# Side-chain replacements in a nanobody against a Halosolutus Lrp/AsnC family transcriptional regulator

Target sequence (possibly one domain of the regulator): MGDSDTIDRELLLAVLDESQPATVPDLAASLDAHPMTVERHCERLQRSGEIRQCTGGAYTLSEGVRTDRTAAD

Starting nanobody sequence: QVQLVESGGGLVQAGGSLRLSCTASGYISPFNSMAWYRQAPGKERELVAAITKDGSTNYADSVKGRFTISRDNTKNTVSLQMDSLKPEDTAVYYCNAELFVPVTGSVLEFWGQGTQVTVSS

This is the structural model for those sequences.
Amino acid sequence: MGDSDTIDRELLLAVLDESQPATVPDLAASLDAHPMTVERHCERLQRSGEIRQCTGGAYTLSEGVRTDRTAAD
Amino acid sequence: QVQLVESGGGLVQAGGSLRLSCTASGYISPFNSMAWYRQAPGKERELVAAITKDGSTNYADSVKGRFTISRDNTKNTVSLQMDSLKPEDTAVYYCNAELFVPVTGSVLEFWGQGTQVTVSS
Repeated sequence: MGDSDTIDRELLLAVLDESQPATVPDLAASLDAHPMTVERHCERLQRSGEIRQCTGGAYTLSEGVRTDRTAAD
Repeated sequence: QVQLVESGGGLVQAGGSLRLSCTASGYISPFNSMAWYRQAPGKERELVAAITKDGSTNYADSVKGRFTISRDNTKNTVSLQMDSLKPEDTAVYYCNAELFVPVTGSVLEFWGQGTQVTVSS
């Protein structure tokens, strides 16, 4: 489990793009991070408009957000 | 964009050594596997070495005993120590990382831009 507030923003968005709608526990499992740390990052990304919370508490990417899940595309 | 950045490439004489490093823009602990691939002109990209999050390693036969992959989660780096280099090792070396997404069962894959290694006689 990571011990810093430095979850890579781009990695979080790539994981969310793959698994959306995703809950904080789903994201934490993929990111090898504490759920509270993931939640703080999700709150920040929501405030910036990059993600939004669905009915039921899961997160999705906001419309128009692109991620690059593979560098080889 | 997730970024993997390679460094340490260059020109070296046969028999020499180089150490490649790959740094992720964030922490590397979530990546199930990190690896080095290489591609020489006119050839297909090939696996050189891979290391899992639990430290298991795998090497191409052509580099066994000469190359060592290592992973340091505290420095967020994966390195490839290349000893006893041969002209045949000349290639662009690419860092690769894989992340397993448990909820979907999918694997996300990320690549660096590559670093040139040239071994002269």

The site is largely helical. Target Leu11, Ala14, Val15 and Leu31 offer a hydrophobic surface to the nanobody's CDR1 and CDR3 loops. Target Glu18 hydrogen-bonds to CDR3, and target Asp8 and Glu10 to the framework. Numbering is sequential along each chain, without an antibody scheme.

All structures and binding effects are computed, not measured, and may be mistaken. Each candidate carries replacements in the nanobody and is compared with the reference, the best design so far.

## Ser29Ala

Ser29 in CDR1 only grazes target Asp32. The replacement is predicted to leave stability about the same and is not kept. Alanine makes the same marginal contact, suggesting that the hydroxyl contributes little.

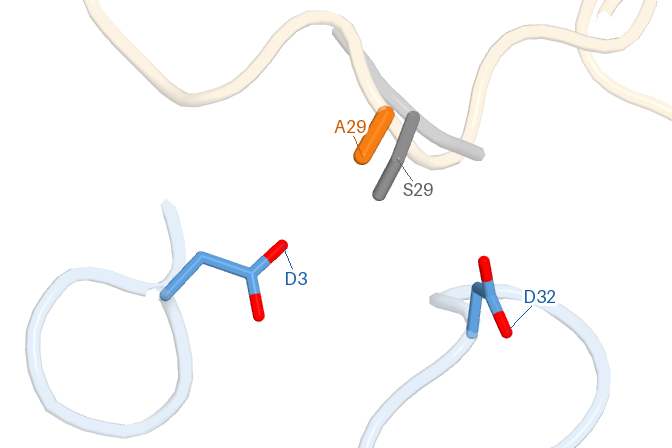
Ser29Ala with target Asp3 and Asp32, showing the old side chain in gray, the new one in orange and target residues in blue. These views use one predicted model apiece and draw its polar contacts as dashes; the description keeps to bonds found in a majority of the models.

## Leu99Tyr and Thr104Tyr

In CDR3, Leu99 packs against target Leu11 and Val15, while Thr104 hydrogen-bonds to target Glu18 and touches Ser19. The pair is predicted to destabilize the complex greatly and is dropped. No reliable binding geometry emerges, but either ring may be too bulky for its position.

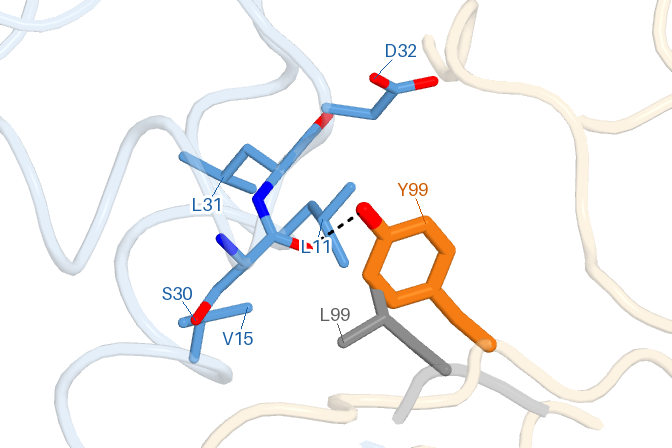
Leu99Tyr with target Leu11, Val15 and Leu31.

## Gly26Asn and Val101Tyr

Gly26 lies at the edge of target Asp8, and Val101 rests against target Glu18. A large destabilization is predicted, so the reference stands. The candidate cannot be placed with confidence; lost glycine flexibility or crowding by tyrosine could be responsible.

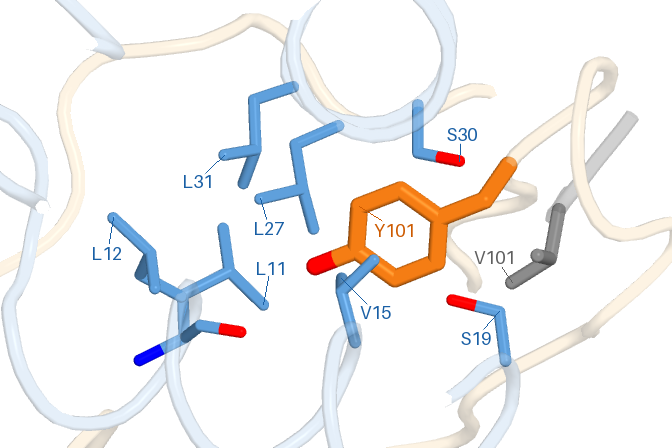
Val101Tyr overlaid on the reference pose, with target Val15, Ser19 and Leu27.

## Phe31Tyr and Val103Tyr

Phe31 contacts target Leu11, and Val103 contacts target Asp26. Together the replacements are predicted to destabilize the complex strongly, and the candidate is set aside. Its contacts are uncertain. Valine to tyrosine is the larger change in shape, but this comparison does not separate the two.

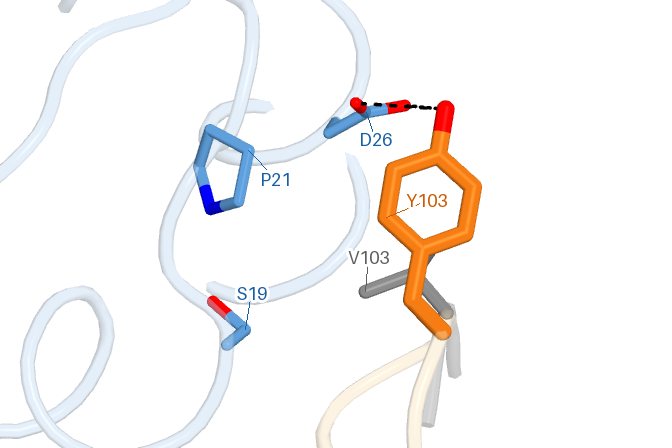
Val103Tyr with target Ser19, Pro21 and Asp26.

## Thr104Ser and Leu108Lys

Thr104 hydrogen-bonds to target Glu18, while Leu108 covers target Ala14, Val15 and Glu18. The modelled complex is far less stable, and neither replacement is kept. No dependable pose results. Serine retains a hydroxyl, so the likelier cost is placing lysine's charge against a partly hydrophobic patch.

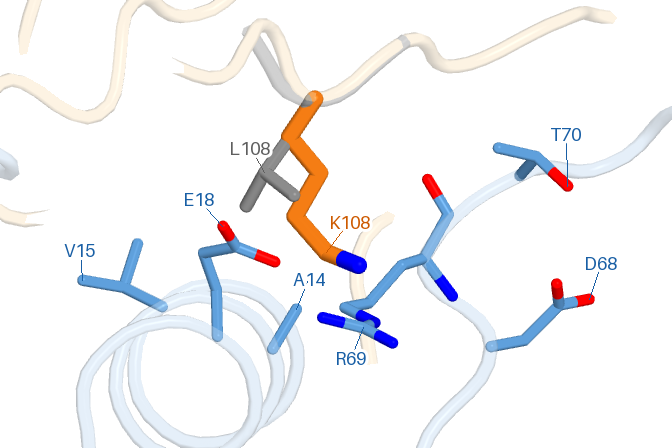
Leu108Lys overlaid on the reference pose, with target Ala14, Val15 and Glu18.

## Val103Pro and Glu109Asp

Val103 sits against target Asp26, and Glu109 brushes target Arg69, Thr70 and Ala71. This candidate is predicted to destabilize the complex severely and is discarded. Its binding mode is unresolved. Proline may distort the CDR3 backbone, although the shorter acid could also matter.

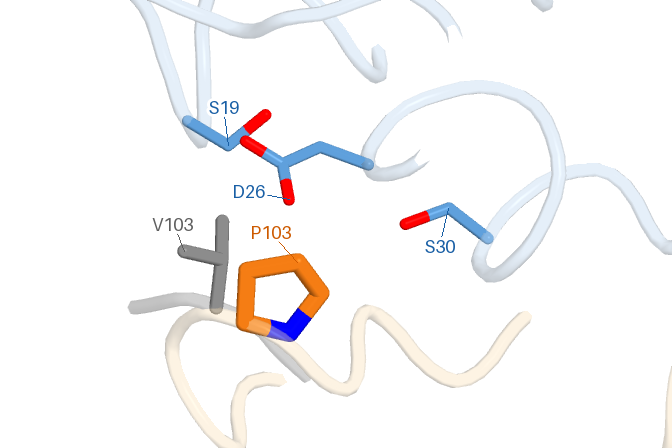
Val103Pro with target Ser19, Asp26 and Ser30.

## Met34Leu and Glu109Thr

Met34 has no persistent target contact, and Glu109 only skims target Arg69 to Ala71. The pair is predicted to stabilize the complex, and the candidate becomes the reference. Neither new residue contacts the target steadily, and nanobody Leu99 loses its packing against target Val15. The contacts do not explain the gain.

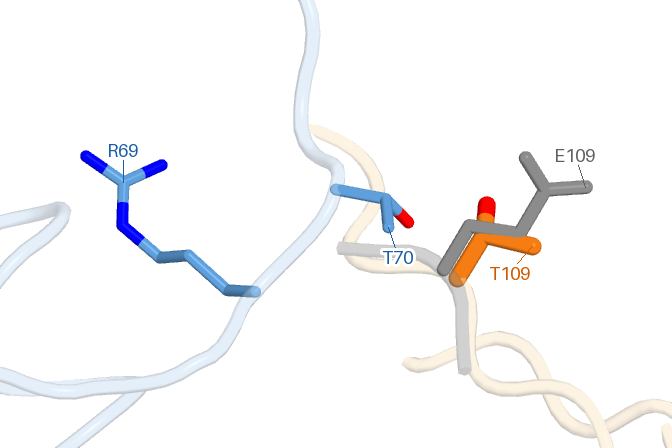
Glu109Thr with target Arg69 and Thr70.

## Phe100Leu and Ser106Tyr

Phe100 lightly touches target Ser30, whereas Ser106 both hydrogen-bonds to and packs against target Glu18. Predicted stability falls sharply, leaving the reference in place. The new arrangement is uncertain, but tyrosine probably holds its hydroxyl too far out to reproduce serine's bond.

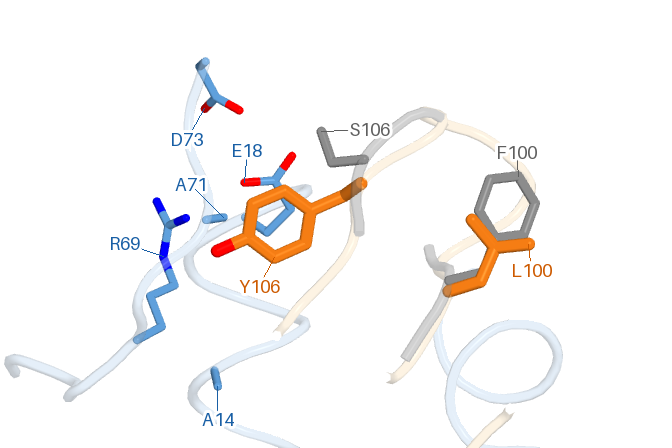
Ser106Tyr and Phe100Leu overlaid on the reference pose, with target Ala14, Glu18 and Arg69.

## Thr104Arg and Thr109Gln

Thr104 bonds to target Glu18 and touches Ser19; Thr109 has no steady partner. Little change in stability is predicted, and the pair is not adopted. Arg104 still touches target Ser19 and hydrogen-bonds to the backbone of Ser19 and Gln20. These bonds may offset the loss of threonine's bond and of nanobody Ser106's packing against target Glu18.

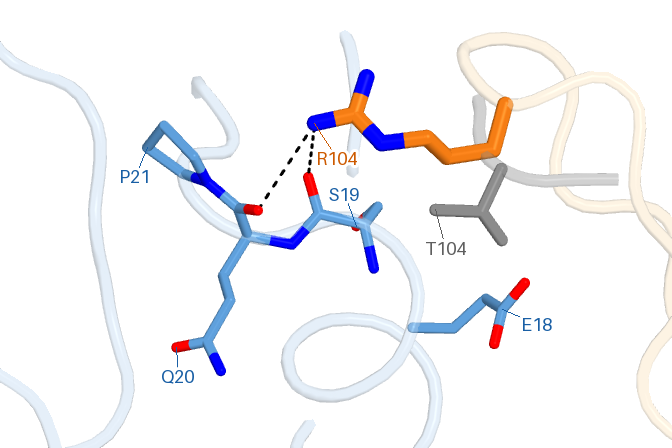
Thr104Arg with target Glu18, Ser19, Gln20 and Pro21.

## Pro30Val

Pro30 in CDR1 rests on target Leu31. This single replacement is predicted to stabilize the complex and is carried forward. Val30 reaches both Leu11 and Leu31 of the target. Its branched hydrocarbon probably fills the space between the leucines better, and releasing proline's backbone constraint may help.

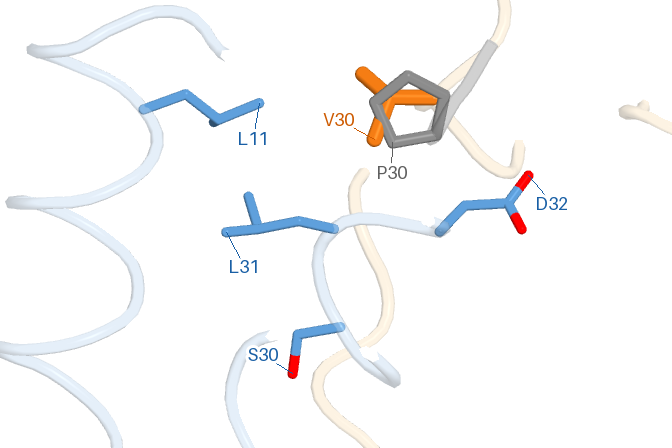
Pro30Val with target Leu11, Ser30, Leu31 and Asp32.

## Phe31Tyr and Thr104Arg

Phe31 packs against target Leu11, and Thr104 engages target Glu18 and Ser19. The combination is predicted to stabilize the complex, and both replacements enter the reference. Tyr31 keeps the Leu11 contact, Arg104 again bonds to the target backbone at Ser19 and Gln20, and nanobody Ser106 loses its Glu18 packing but retains the hydrogen bond.

Neither replacement is tested alone, so neither takes the credit. The tolerance of Tyr31 here suggests that Val103Tyr drives the loss in their earlier pairing, though the background differs.

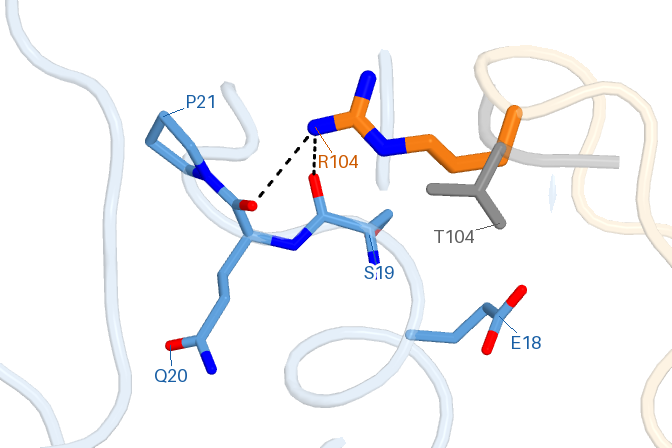
Thr104Arg beside target Glu18 to Pro21.

## Tyr27Phe and Tyr31Ile

In the current reference, Tyr27 lies against target Thr6 and Tyr31 against target Leu11. The candidate is predicted to destabilize the complex and is not retained. Phe27 packs against target Asp8 and Leu11, but Ile31 has no lasting contact and nanobody Val30 loses Leu11. A rearranged CDR1 may cover the leucine less effectively.

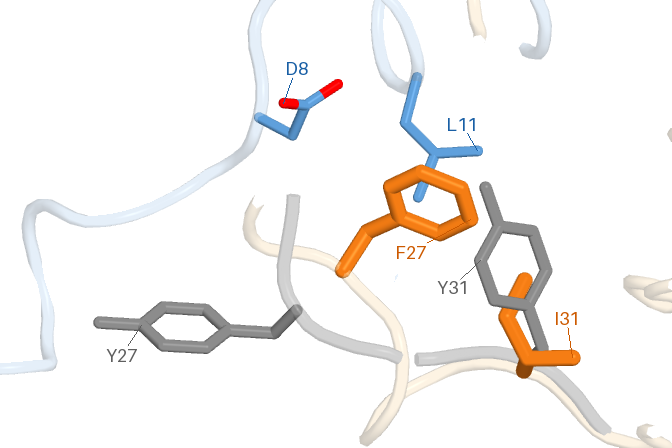
Tyr27Phe and Tyr31Ile with target Asp8 and Leu11, the reference overlaid on the new pose.

## Tyr27Ser and Tyr31Gln

The same tyrosines, touching target Thr6 and Leu11, become smaller polar residues. A large destabilization is predicted, and the tyrosines stay. Ser27 merely grazes target Asp8, Gln31 grazes target Leu31, and nanobody Val30 again loses Leu11. Removing both rings probably leaves CDR1 too little packing surface.

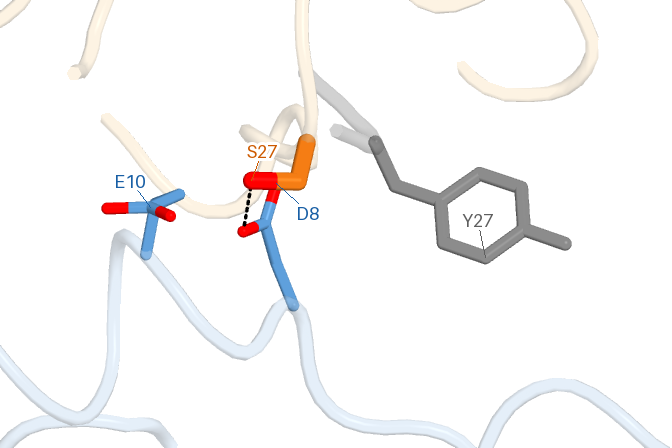
Tyr27Ser with target Asp8 and Glu10, the reference overlaid on the new pose.

## Leu108Phe

Leu108 sits against target Ala14, Val15 and Glu18. Phenylalanine is predicted to destabilize the complex greatly, so leucine remains. No trustworthy pose is obtained. Since both residues are hydrophobic, the ring's size or rigidity is the likely problem on this helix face.

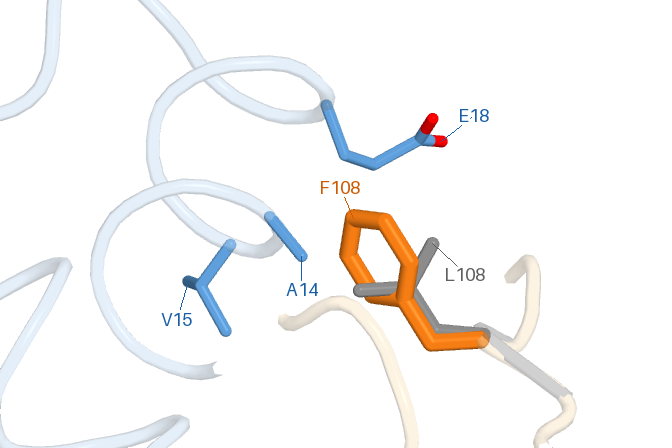
Leu108Phe overlaid on the reference pose, with target Ala14, Val15 and Glu18.

## Gly26Lys and Ser29Lys

Gly26 is marginally in contact with target Asp8, and Ser29 now has no regular partner. The computed complex is much less stable, and the lysines are dropped. Their contacts cannot be assigned, and the nearby target acids evidently do not ensure a benefit. As with Gly26Asn, the loop may need glycine's flexibility.

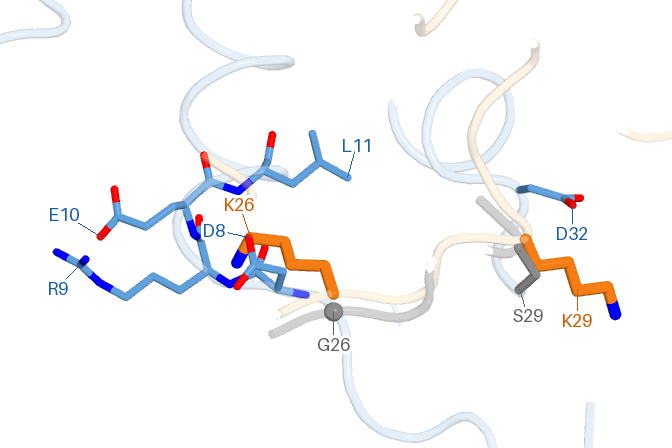
Gly26Lys and Ser29Lys overlaid on the reference pose, with target Asp8, Glu10 and Asp32.

## Ser29Thr and Ser106Gly

Ser29 lacks a steady contact, while Ser106 hydrogen-bonds to target Glu18. These replacements are predicted to destabilize the complex strongly and are not kept. Thr29 remains unengaged, and Gly106 scarcely reaches Glu18. The lost hydrogen bond is the likeliest cause, perhaps compounded by a looser loop.

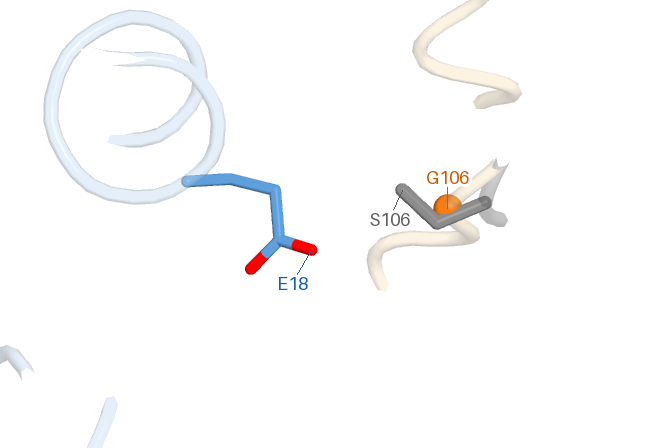
Ser106Gly with target Glu18.

## Val101Arg and Ser106Asp

Both original residues meet target Glu18, Val101 by packing and Ser106 by a hydrogen bond. The prediction is a large loss of stability, and the reference holds. The geometry is uncertain, but aspartate could repel Glu18 and arginine could overfill valine's space.

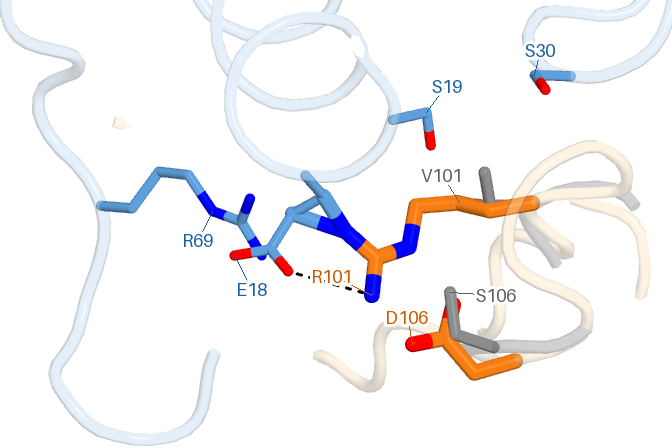
Val101Arg and Ser106Asp with target Glu18, Ser19, Ser30 and Arg69.

## Phe100Asn

Phe100 makes only glancing contact with target Ser30. Predicted stability is essentially unchanged, and phenylalanine is retained. Asn100 touches Ser30 just as lightly, suggesting that the ring adds little to the interface.

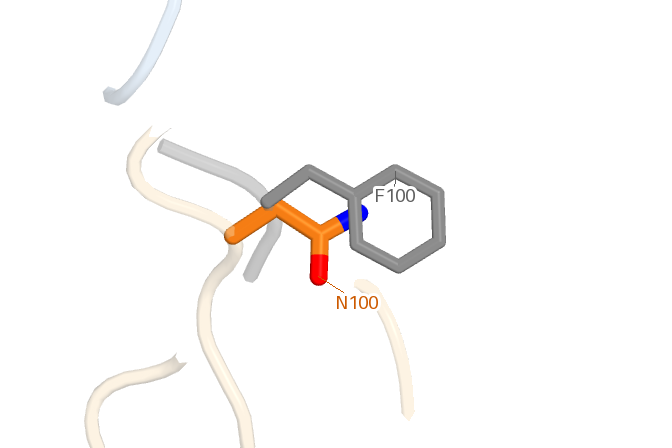
Phe100Asn, with no target residue near enough to be drawn.

## The final design and what the target favors

Best nanobody sequence: QVQLVESGGGLVQAGGSLRLSCTASGYISVYNSLAWYRQAPGKERELVAAITKDGSTNYADSVKGRFTISRDNTKNTVSLQMDSLKPEDTAVYYCNAELFVPVRGSVLTFWGQGTQVTVSS

This design carries Pro30Val, Phe31Tyr, Met34Leu, Thr104Arg and Glu109Thr. Together they are predicted to stabilize the complex greatly relative to the start, with moderate confidence in the modelled interface. That interface also includes a salt bridge from the unchanged Lys53 in CDR2 to target Asp32.

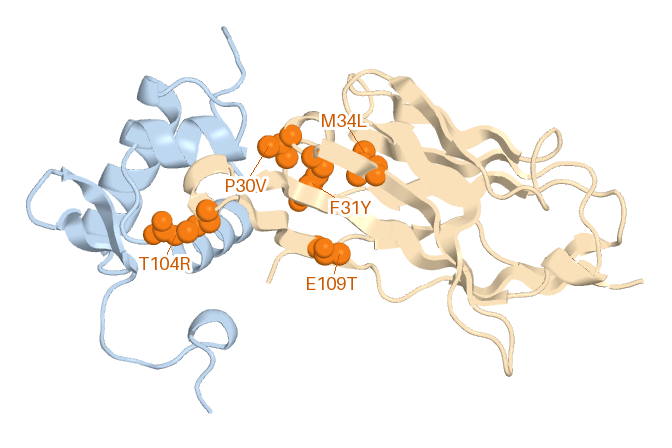
The final complex, with the target in pale blue, the nanobody in pale orange and side chains that differ from the start as orange spheres.

The predictions favor close hydrophobic coverage of target Leu11, supplied by nanobody Val2, Val30, Tyr31, Leu99 and Phe110. Valine is preferred to proline at nanobody position 30, where it spans two target leucines, and aromatic residues appear useful at 27 and 31. At 108, leucine suits target Ala14, Val15 and Glu18 far better than phenylalanine.

At the polar edge, they favor a small hydrogen-bond donor, serine, at nanobody position 106 facing target Glu18. Position 104 accepts threonine bonding to Glu18 or arginine bonding to the neighboring target backbone. Alanine at 29 and asparagine at 100 make little difference.

The predictions argue against stripping the CDR1 rings or enlarging Leu108. They also discourage replacing Gly26 or Ser106, putting tyrosine at 99, 101, 103 or 104, adding proline at 103, and placing positive charge at 101 or 108, although these cautions rest on paired replacements.